# Side-chain swaps in an antibody Fv against a UPF0175 family protein

Target, a UPF0175 family protein from Longimicrobium sp.: MGGSVLDEVLFVTHMTEDEFRLELAIMLYEREKVSMGWAADFSGVGRVTFQHLLASRGVAIPYDDAAYEQDVAAIRAYEQGA

Starting Fv: VH: DVQLQESGPSLVKPSQTLSLTCSVTGDSITNRFWSWIRKFPGNRLEYMGFVDKDGEASYNPSLKSRISITRDTSKNQYYLDLNSVTTEDTATYYCANFARYYWGQGTLVTVSA VL: DIVLTQSPATLSVTPGNSVSLSCRASQSDGGYLHWYQQKSHESPRLLIKYIIQLESGIPSRFSGSGSGTDFTLSINSVETEDFGMYFCQQYDYGLRTFGGGTKLEIK

This is the structural model for those sequences.
């Protein structure tokens, strides 16, 4: 996202850059354009806050057997704990 | 560190223009968006608007006919002008930046005959 | 327009006890709910952003919770330095809307 385009959006919305970045991350995740991990990192708030905000908005978290097994596996739990 | 300091008259008569200055140190005003907020008696806070990195301003619609926010980059200052004030404009006025949560100390302006 | 209703207006507490401060919004803004503290003769200080995220340098006895339109600021084991005003703030159609505040005072 270019600096001048971002500044135009912030001007119209009165959002801060951090607020807008979070909004964009949630939209991209909800529309299945990015992974949870990428969206949380892009947002700058971390996974715990990001998931809380998804829940607060009623955004469904896609779930399948591969993602379930990865969530049970130590790698994803370890990364979330770090 | 960045510091914001409000200055201007503490007493303004009804129908006049309230004019305040925010002096910014520790950062260039061309690097950020800079806001004005006011706190009424009774503790209600009202967001008034901002000036952006290019010197353009955007305002709370409730004030848009009466408010002007401008800046002077050579003095590293930005300004609030509020026209046609009434006693209901009596408040503590703050300059602020919400991206980094900087606030000035606030200045009380009383509108009284 | 979002209206933020904070309750109670005044909360008296003995230091060492825990308290919860309520903030209710007339409509959700999607989680851009922040909490500020303002002590006498000081400017507001950010405590918590995005409902739950504690700001750097703020003691861990402060925490936030809630979702949708109902939010809570909790202070575990209140200290004398915690007395003052507390405001919640939300994003509302390109504006920042603040609650009326809760005054936390010594019992």
């Amino acid at each position: 996202m270019g600096g001048s385009v971002l500044d135009e959006v912030l001007f119209v919305t009165h959002m801060t850059e951090d607020e807008f970045r979070l909004e964009l991350a949630i939209m991209l995740y909800e529309r299945e354009k990015v992974s949870m991990g990428w969206a949380a990192d892009f947002s700058g708030v971390g996974r715990v806050t990001f998931q809380h905000l998804l829940a607060s908005r009623g955004v469904a978290i896609p779930y399948d057997d591969a993602a379930y097994e990865q969530d049970v596996a130590a790698i994803r739990a370890y990364e979330q704990g770090a | 560190d960045v510091q914001l300091q409000e200055s201007g008259p503490s007493l303004v008569k009804p129908s006049q223009t309230l004019s305040l200055t925010c002096s910014v140190t520790g950062d260039s005003i061309t690097n950020r968006f800079w806001s004005w907020i006011r706190k009424f008696p009774g503790n209600r806070l009202e967001y008034m608007g901002f000036v952006d990195k290019d010197g353009e301003a955007s305002y709370n619609p409730s004030l848009k006919s009466r408010i002007s926010i401008t800046r002077d980059t050579s003095k590293n200052q930005y300004y609030l002008d509020l026209n046609s004030v009434t006693t209901e404009d009596t408040a503590t006025y703050y300059c602020a930046n919400f991206a980094r949560y900087y606030w000035g100390q606030g200045t009380l302006v009383t509108v009284s005959a | 327009d979002i209206v933020l209703t904070q309750s109670p207006a005044t909360l008296s507490v003995t230091p060492g006890n825990s308290v919860s401060l309520s903030c209710r919004a007339s409509q959700s803004d999607g989680g851009y709910l922040h909490w500020y503290q303002q002590k006498s003769h000081e400017s507001p200080r950010l405590l918590i952003k995005y409902i739950i995220q504690l700001e750097s340098g703020i003691p861990s006895r402060f925490s936030g919770s809630g979702s949708g339109t109902d939010f809570t600021l909790s202070i575990n084991s209140v200290e004398t330095e915690d007395f003052g005003m507390y405001f919640c703030q939300q994003y509302d159609y390109g504006l920042r809307t603040f609650g009326g505040g809760t005054k936390l005072e010594i019992k």

The site is mostly helical. The heavy chain meets target L10, F11 and the loop residue H14, while the light chain covers target T13 to M15, E19 to E23 and V45 to R57. Binder residues are labelled heavy or light and numbered sequentially along each chain; all others belong to the target.

Every structure and binding outcome here is predicted, and none is measured. Each round is compared with the baseline, the best design so far.

## Round 1: heavy E56R + light G30L

Heavy E56 in CDR-H2 rests against F11, and light G30 in CDR-L1 hydrogen-bonds to R57 through its backbone. The pair is worth a look, because it improves predicted binding, and it becomes the baseline.

Heavy R56 keeps F11 and adds a salt bridge to E8, while light L30 only grazes E23 and R57. Putting a positive charge beside E8 is the likelier benefit, though the swaps are not separated.

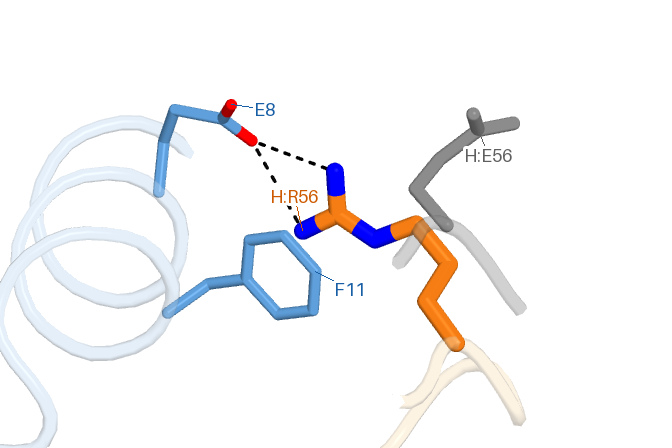
Heavy E56R near E8 and F11, with the old side chain gray, the new one orange and target residues blue. Only one of the repeated predictions is pictured each time, with dashes for its possible hydrogen bonds; some don't hold up in repeat predictions, and the text doesn't count them.

## Round 2: heavy F98Y + heavy Y101K

In CDR-H3, heavy F98 grazes T16 and heavy Y101 has no steady target contact. Predicted affinity following these swaps turns out far lower.

No reliable pose emerges. Such sparse original contacts do not explain the loss.

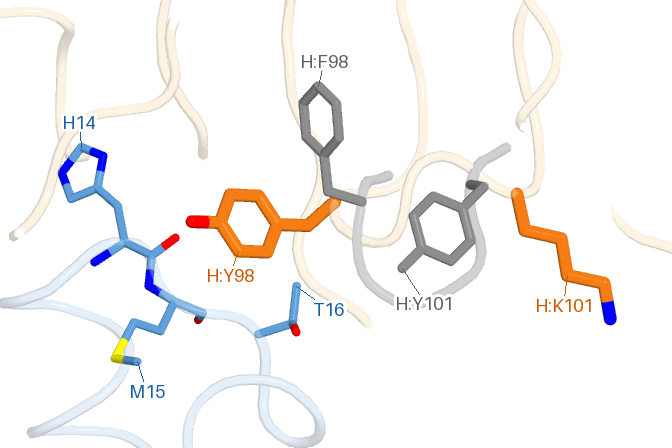
Heavy F98Y + heavy Y101K laid onto the baseline pose, near H14, M15 and T16.

## Round 3: heavy F33R + light Y91K

Heavy F33 in CDR-H1 leans on L10. Light Y91 in CDR-L3 hydrogen-bonds to the T13 backbone and lies against T13, H14 and M15. Swap in both and the Fv ends up a stronger predicted binder, so this is the new baseline.

Heavy R33 hydrogen-bonds to the backbone of L10 and M15. Light K91 keeps the T13 bond and packs against H14, M15 and E19. Long, positive donors plausibly suit the backbone carbonyls and nearby acid, even though heavy K53 loses its salt bridge to D7.

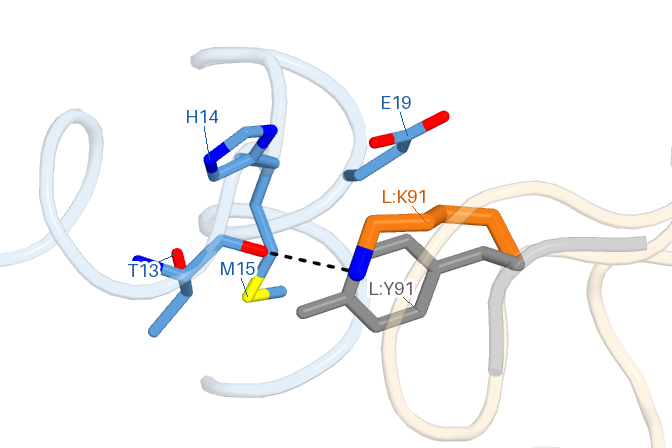
Light Y91K beside T13, H14, M15 and E19.

## Round 4: heavy R33W + light L95N

Heavy R33 bonds to the target backbone, and light L95 in CDR-L3 touches H14. With these swaps in place, the model appears to underperform the baseline.

Heavy W33 lies against L10 and F11 without those bonds, and light N95 lets go of H14. The added aromatic packing seems not to cover the losses.

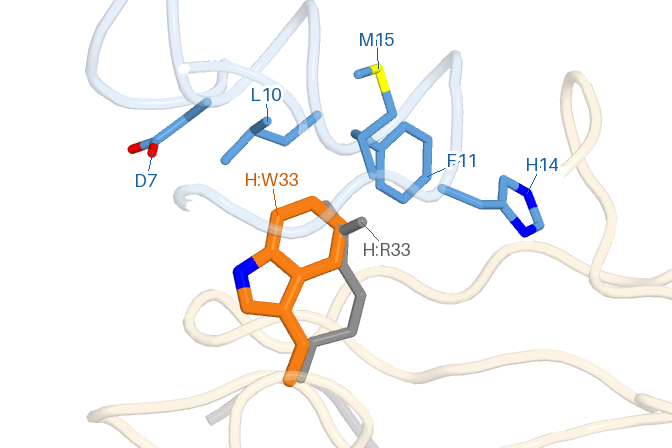
Heavy R33W among D7, L10, F11, H14 and M15.

## Round 5: heavy R33F + heavy A99S

Heavy R33 bonds to L10 and M15, while heavy A99 in CDR-H3 brushes T16 and D18. The combination badly impairs predicted binding.

Heavy F33 only packs against L10, heavy S99 meets T16, and heavy D54 now sits near the like-charged D7. Lost hydrogen bonds and repulsion may both contribute.

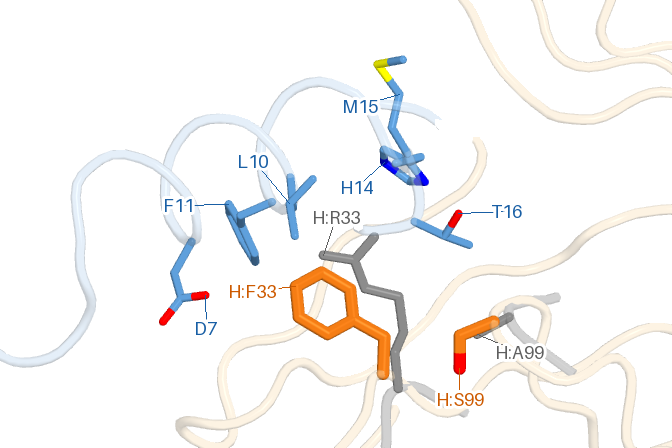
Heavy R33F + heavy A99S near L10, M15 and T16.

## Round 6: heavy F98Y + heavy A99S

Both original residues skim T16, and heavy A99 also skims D18. Computed affinity following the swaps turns out far lower.

Heavy Y98 bonds to the H14 backbone and packs against H14 and T16, but framework residue heavy Y47 loses H14 entirely. New salt bridges, heavy R33 to E17 and light K91 to E19, apparently cannot compensate.

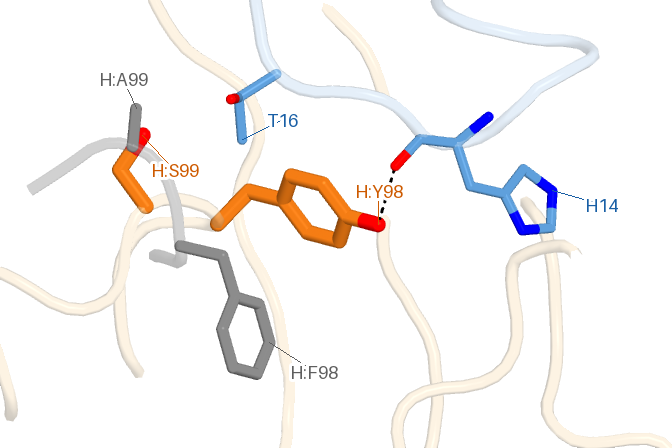
Heavy F98Y + heavy A99S beside H14 and T16.

## Round 7: heavy D52S + light G94K

Heavy D52 in CDR-H2 touches F11, and light G94 in CDR-L3 grazes T13. Swap in both and the Fv is predicted to bind about like the baseline, which stays.

Heavy S52 still touches F11. Light K94 gains H14 as light L95 loses it, which may be an even trade.

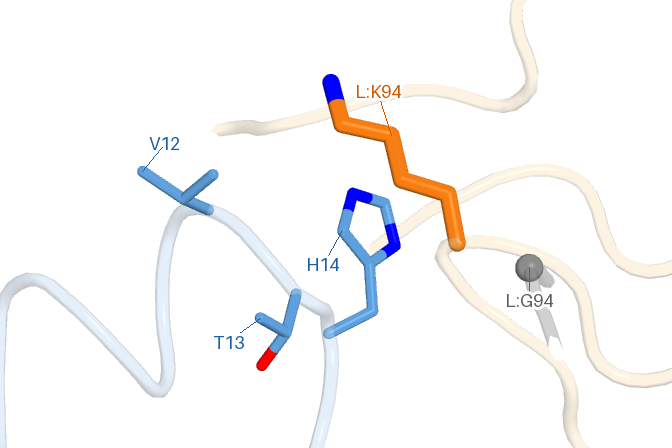
Light G94K near V12, T13 and H14.

## Round 8: heavy F98Y + light Y93K

Heavy F98 just reaches T16, and light Y93 in CDR-L3 has no lasting contact. With these swaps in place, predicted binding falls far below the baseline.

Light K93 makes no steady contact either. Heavy Y98 again bonds to the H14 backbone while heavy Y47 loses H14. Heavy F98Y has now fared badly with three different partners, suggesting that its hydroxyl unsettles this loop.

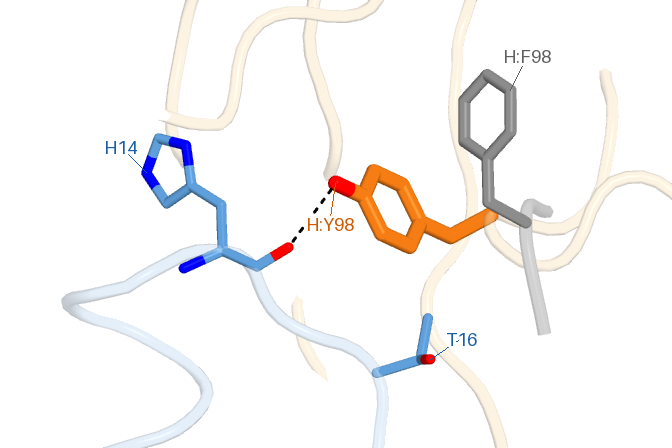
Heavy F98Y beside H14 and T16.

## Round 9: heavy R33F + light G94K

Heavy R33 holds the L10 and M15 backbone, and light G94 sits at the edge of T13. This pair impairs predicted binding.

Light K94 packs against H14 and bonds to it through its backbone. Heavy F33 offers only L10 packing, and heavy D54 again approaches D7. Since light G94K was tolerated in round 7, losing the arginine is the likelier cause.

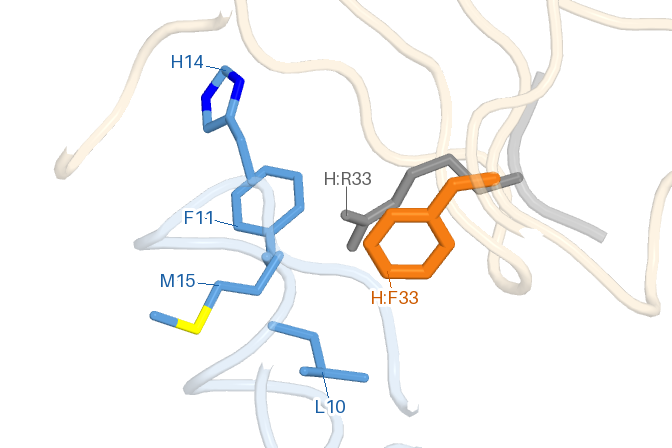
Heavy R33F among L10, F11, H14 and M15.

## Round 10: heavy F50K + light L30N

Heavy F50 in CDR-H2 lies against F11 and H14, and the light L30 backbone bonds to S56. Modelled affinity following the swaps turns out lower.

Light N30 shifts to R57. Heavy K50 hardly reaches H14, heavy Y47 loses H14, and heavy S58 loses F11. Lysine probably cannot replace a flat ring in this aromatic cluster.

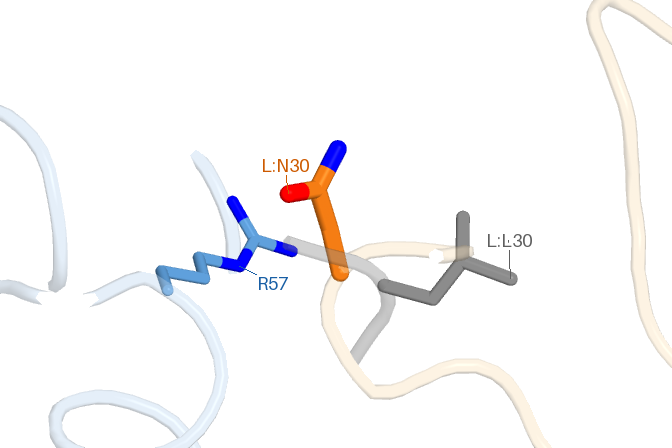
Light L30N beside R57.

## Round 11: light I52K + light D92E

Light I52 in CDR-L2 packs against V48, T49 and H52, and light D92 in CDR-L3 forms a salt bridge with R57. Swap in both and the Fv ends up a much weaker predicted binder.

The model finds no dependable pose. A charge may suit the V48 patch poorly, or the longer acid may misalign the bridge.

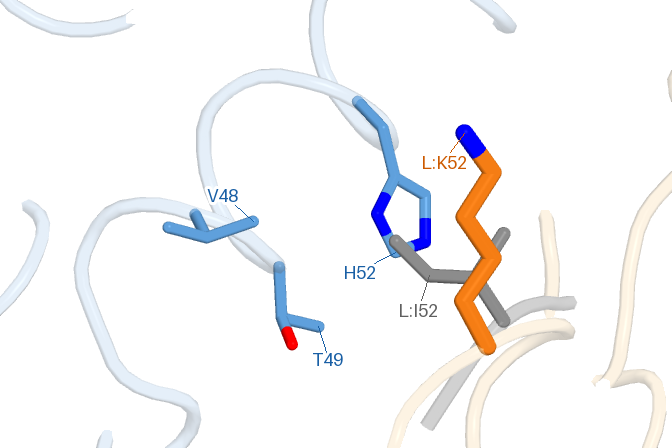
Light I52K near V48, T49 and H52.

## Round 12: heavy R33I + heavy R100Q

Heavy R33 supplies backbone hydrogen bonds, whereas heavy R100 in CDR-H3 has no steady contact. With these swaps in place, the model falls far short of the baseline.

The pose changes, leaving heavy I33 brushing D65, E69 and V72, and heavy Q100 brushing Y63. Removing two positive charges may weaken attraction to the acidic site.

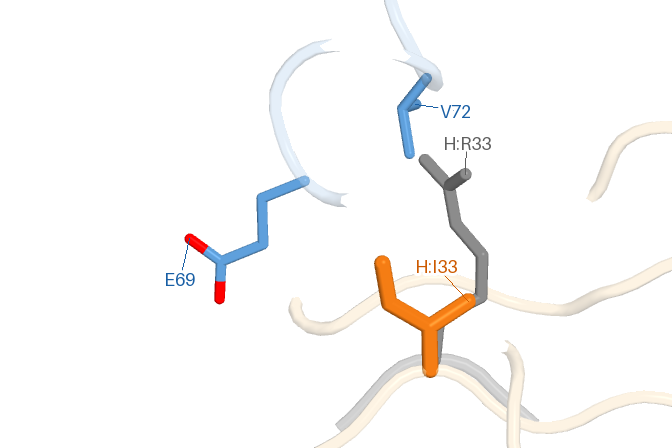
Heavy R33I near E69 and V72, with the old binder laid onto the new pose.

## Round 13: heavy S58A + light L95P

Heavy S58 in CDR-H2 touches F11 and H14 and hydrogen-bonds to H14, which light L95 also touches. The pair sharply impairs predicted binding.

Heavy A58 keeps the packing but lacks the hydroxyl. Light P95 loses H14, and light R96 loses its bond to the H14 backbone. Loosening H14 from both chains likely explains the drop.

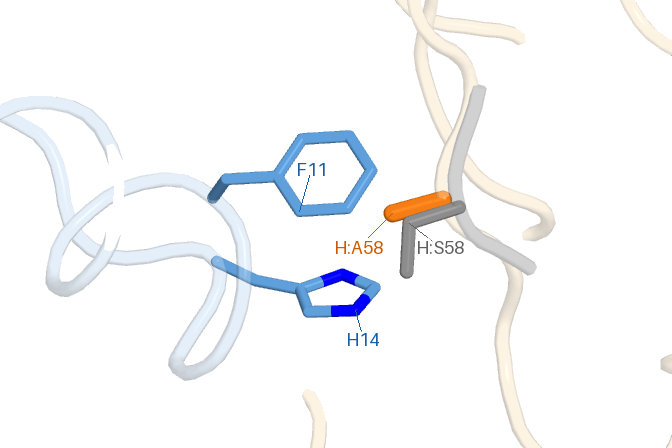
Heavy S58A beside F11 and H14.

## Round 14: heavy R33F + heavy R56E

Heavy R33 bonds to L10 and M15, and heavy R56 contacts E8 and F11. Predicted affinity following this double reversion turns out far lower.

No convincing pose remains. Light L30 and light K91 thus appear insufficient without at least one of these arginines.

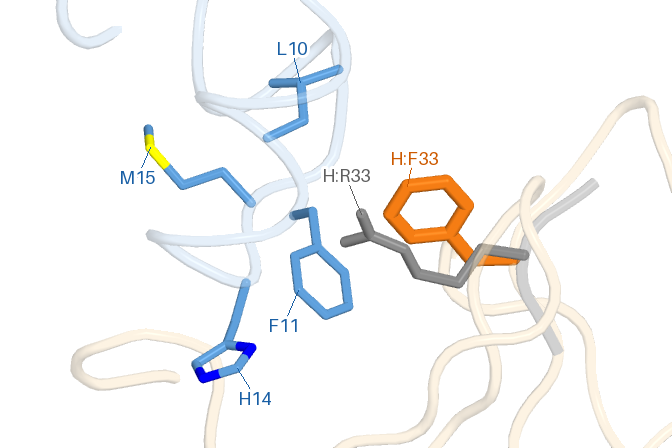
Heavy R33F near L10, F11, H14 and M15.

## Round 15: heavy R33Y + heavy S58A

Heavy R33 bonds to the target backbone and heavy S58 to H14. Swap in both and the Fv ends up a far weaker binder in the prediction.

Heavy Y33 only skims L10 and M15, and heavy A58 retains just F11. Both positions lose their hydrogen bonds, the probable cost.

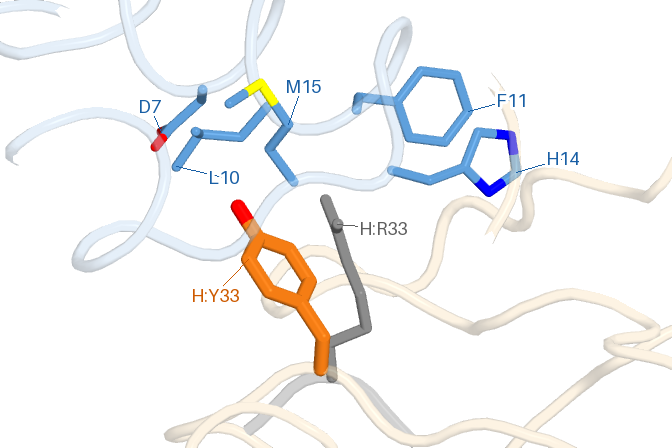
Heavy R33Y among D7, L10, F11, H14 and M15.

## Round 16: heavy S58I + light D29P

Heavy S58 contacts F11 and H14. Light D29 in CDR-L1 touches R57 and bonds to it through its backbone. With these swaps in place, computed binding trails the baseline badly.

Heavy I58 packs without bonding to H14, heavy Y47 loses H14, and light P29 loses R57. Lost polar contacts at both ends of the site may be responsible.

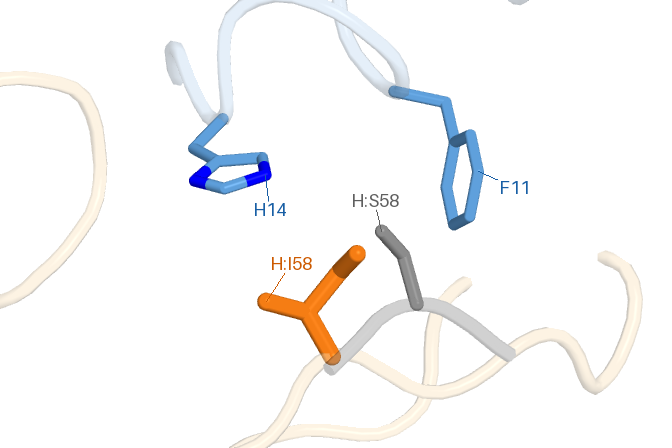
Heavy S58I beside F11 and H14.

## Round 17: heavy R56E + light R96Y

Heavy R56 pairs with E8. Light R96 in CDR-L3 pairs with E19 and bonds to the H14 backbone. These swaps severely impair predicted binding.

No pose is trustworthy. Neither replacement can form a salt bridge with glutamate, and heavy E56 may repel E8.

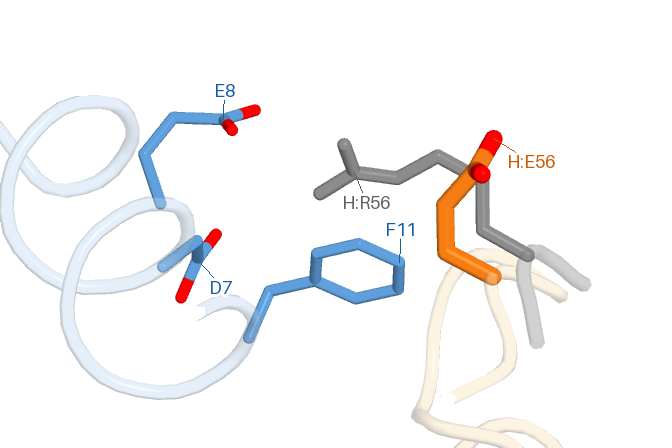
Heavy R56E laid onto the baseline pose, near D7, E8 and F11.

## The best design and what the target wants

The best design comes from round 3 and carries heavy F33R + heavy E56R + light G30L + light Y91K. Its predicted binding is far better than the start's, with moderate confidence in the interface.

Final Fv: VH: DVQLQESGPSLVKPSQTLSLTCSVTGDSITNRRWSWIRKFPGNRLEYMGFVDKDGRASYNPSLKSRISITRDTSKNQYYLDLNSVTTEDTATYYCANFARYYWGQGTLVTVSA VL: DIVLTQSPATLSVTPGNSVSLSCRASQSDLGYLHWYQQKSHESPRLLIKYIIQLESGIPSRFSGSGSGTDFTLSINSVETEDFGMYFCQQKDYGLRTFGGGTKLEIK

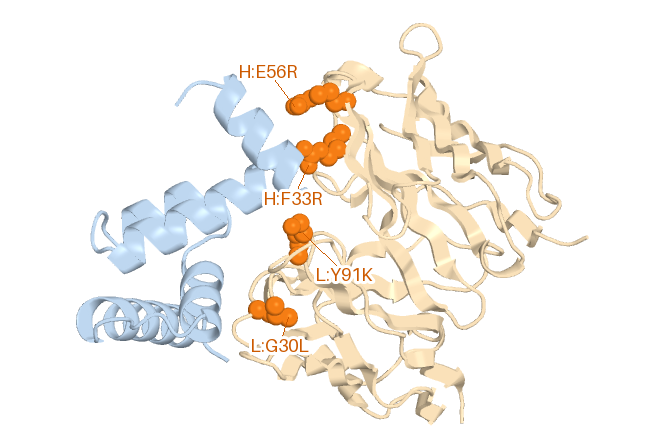
The final complex, with the target pale blue, the binder pale orange and side chains that differ from the start as orange spheres.

Swaps always come in pairs, so single-position preferences are inferences. The predictions favor long, positive side chains along the acidic stretch and its exposed backbone: heavy R56 at E8, heavy R33 at L10 and M15, and light K91 and light R96 around T13, H14 and E19.

Around F11 and H14, they favor the rings of heavy Y47 and heavy F50, the small hydroxyl of heavy S58, and packing from light L95. Elsewhere the modelled interface rests on light Y32 at E19 to E23, on hydrophobic light Y50, light I51 and light I52 along V45 to L53, and on light D29 and light D92 at R57.

The predictions argue against aromatic or branched residues at heavy 33, an acid at heavy 56, tyrosine at heavy 98 or light 96, lysine at heavy 50 or light 52, and proline at light 29 or light 95. New contacts do not appear to pay when they come at the expense of the hydrogen bonds to the H14 side chain.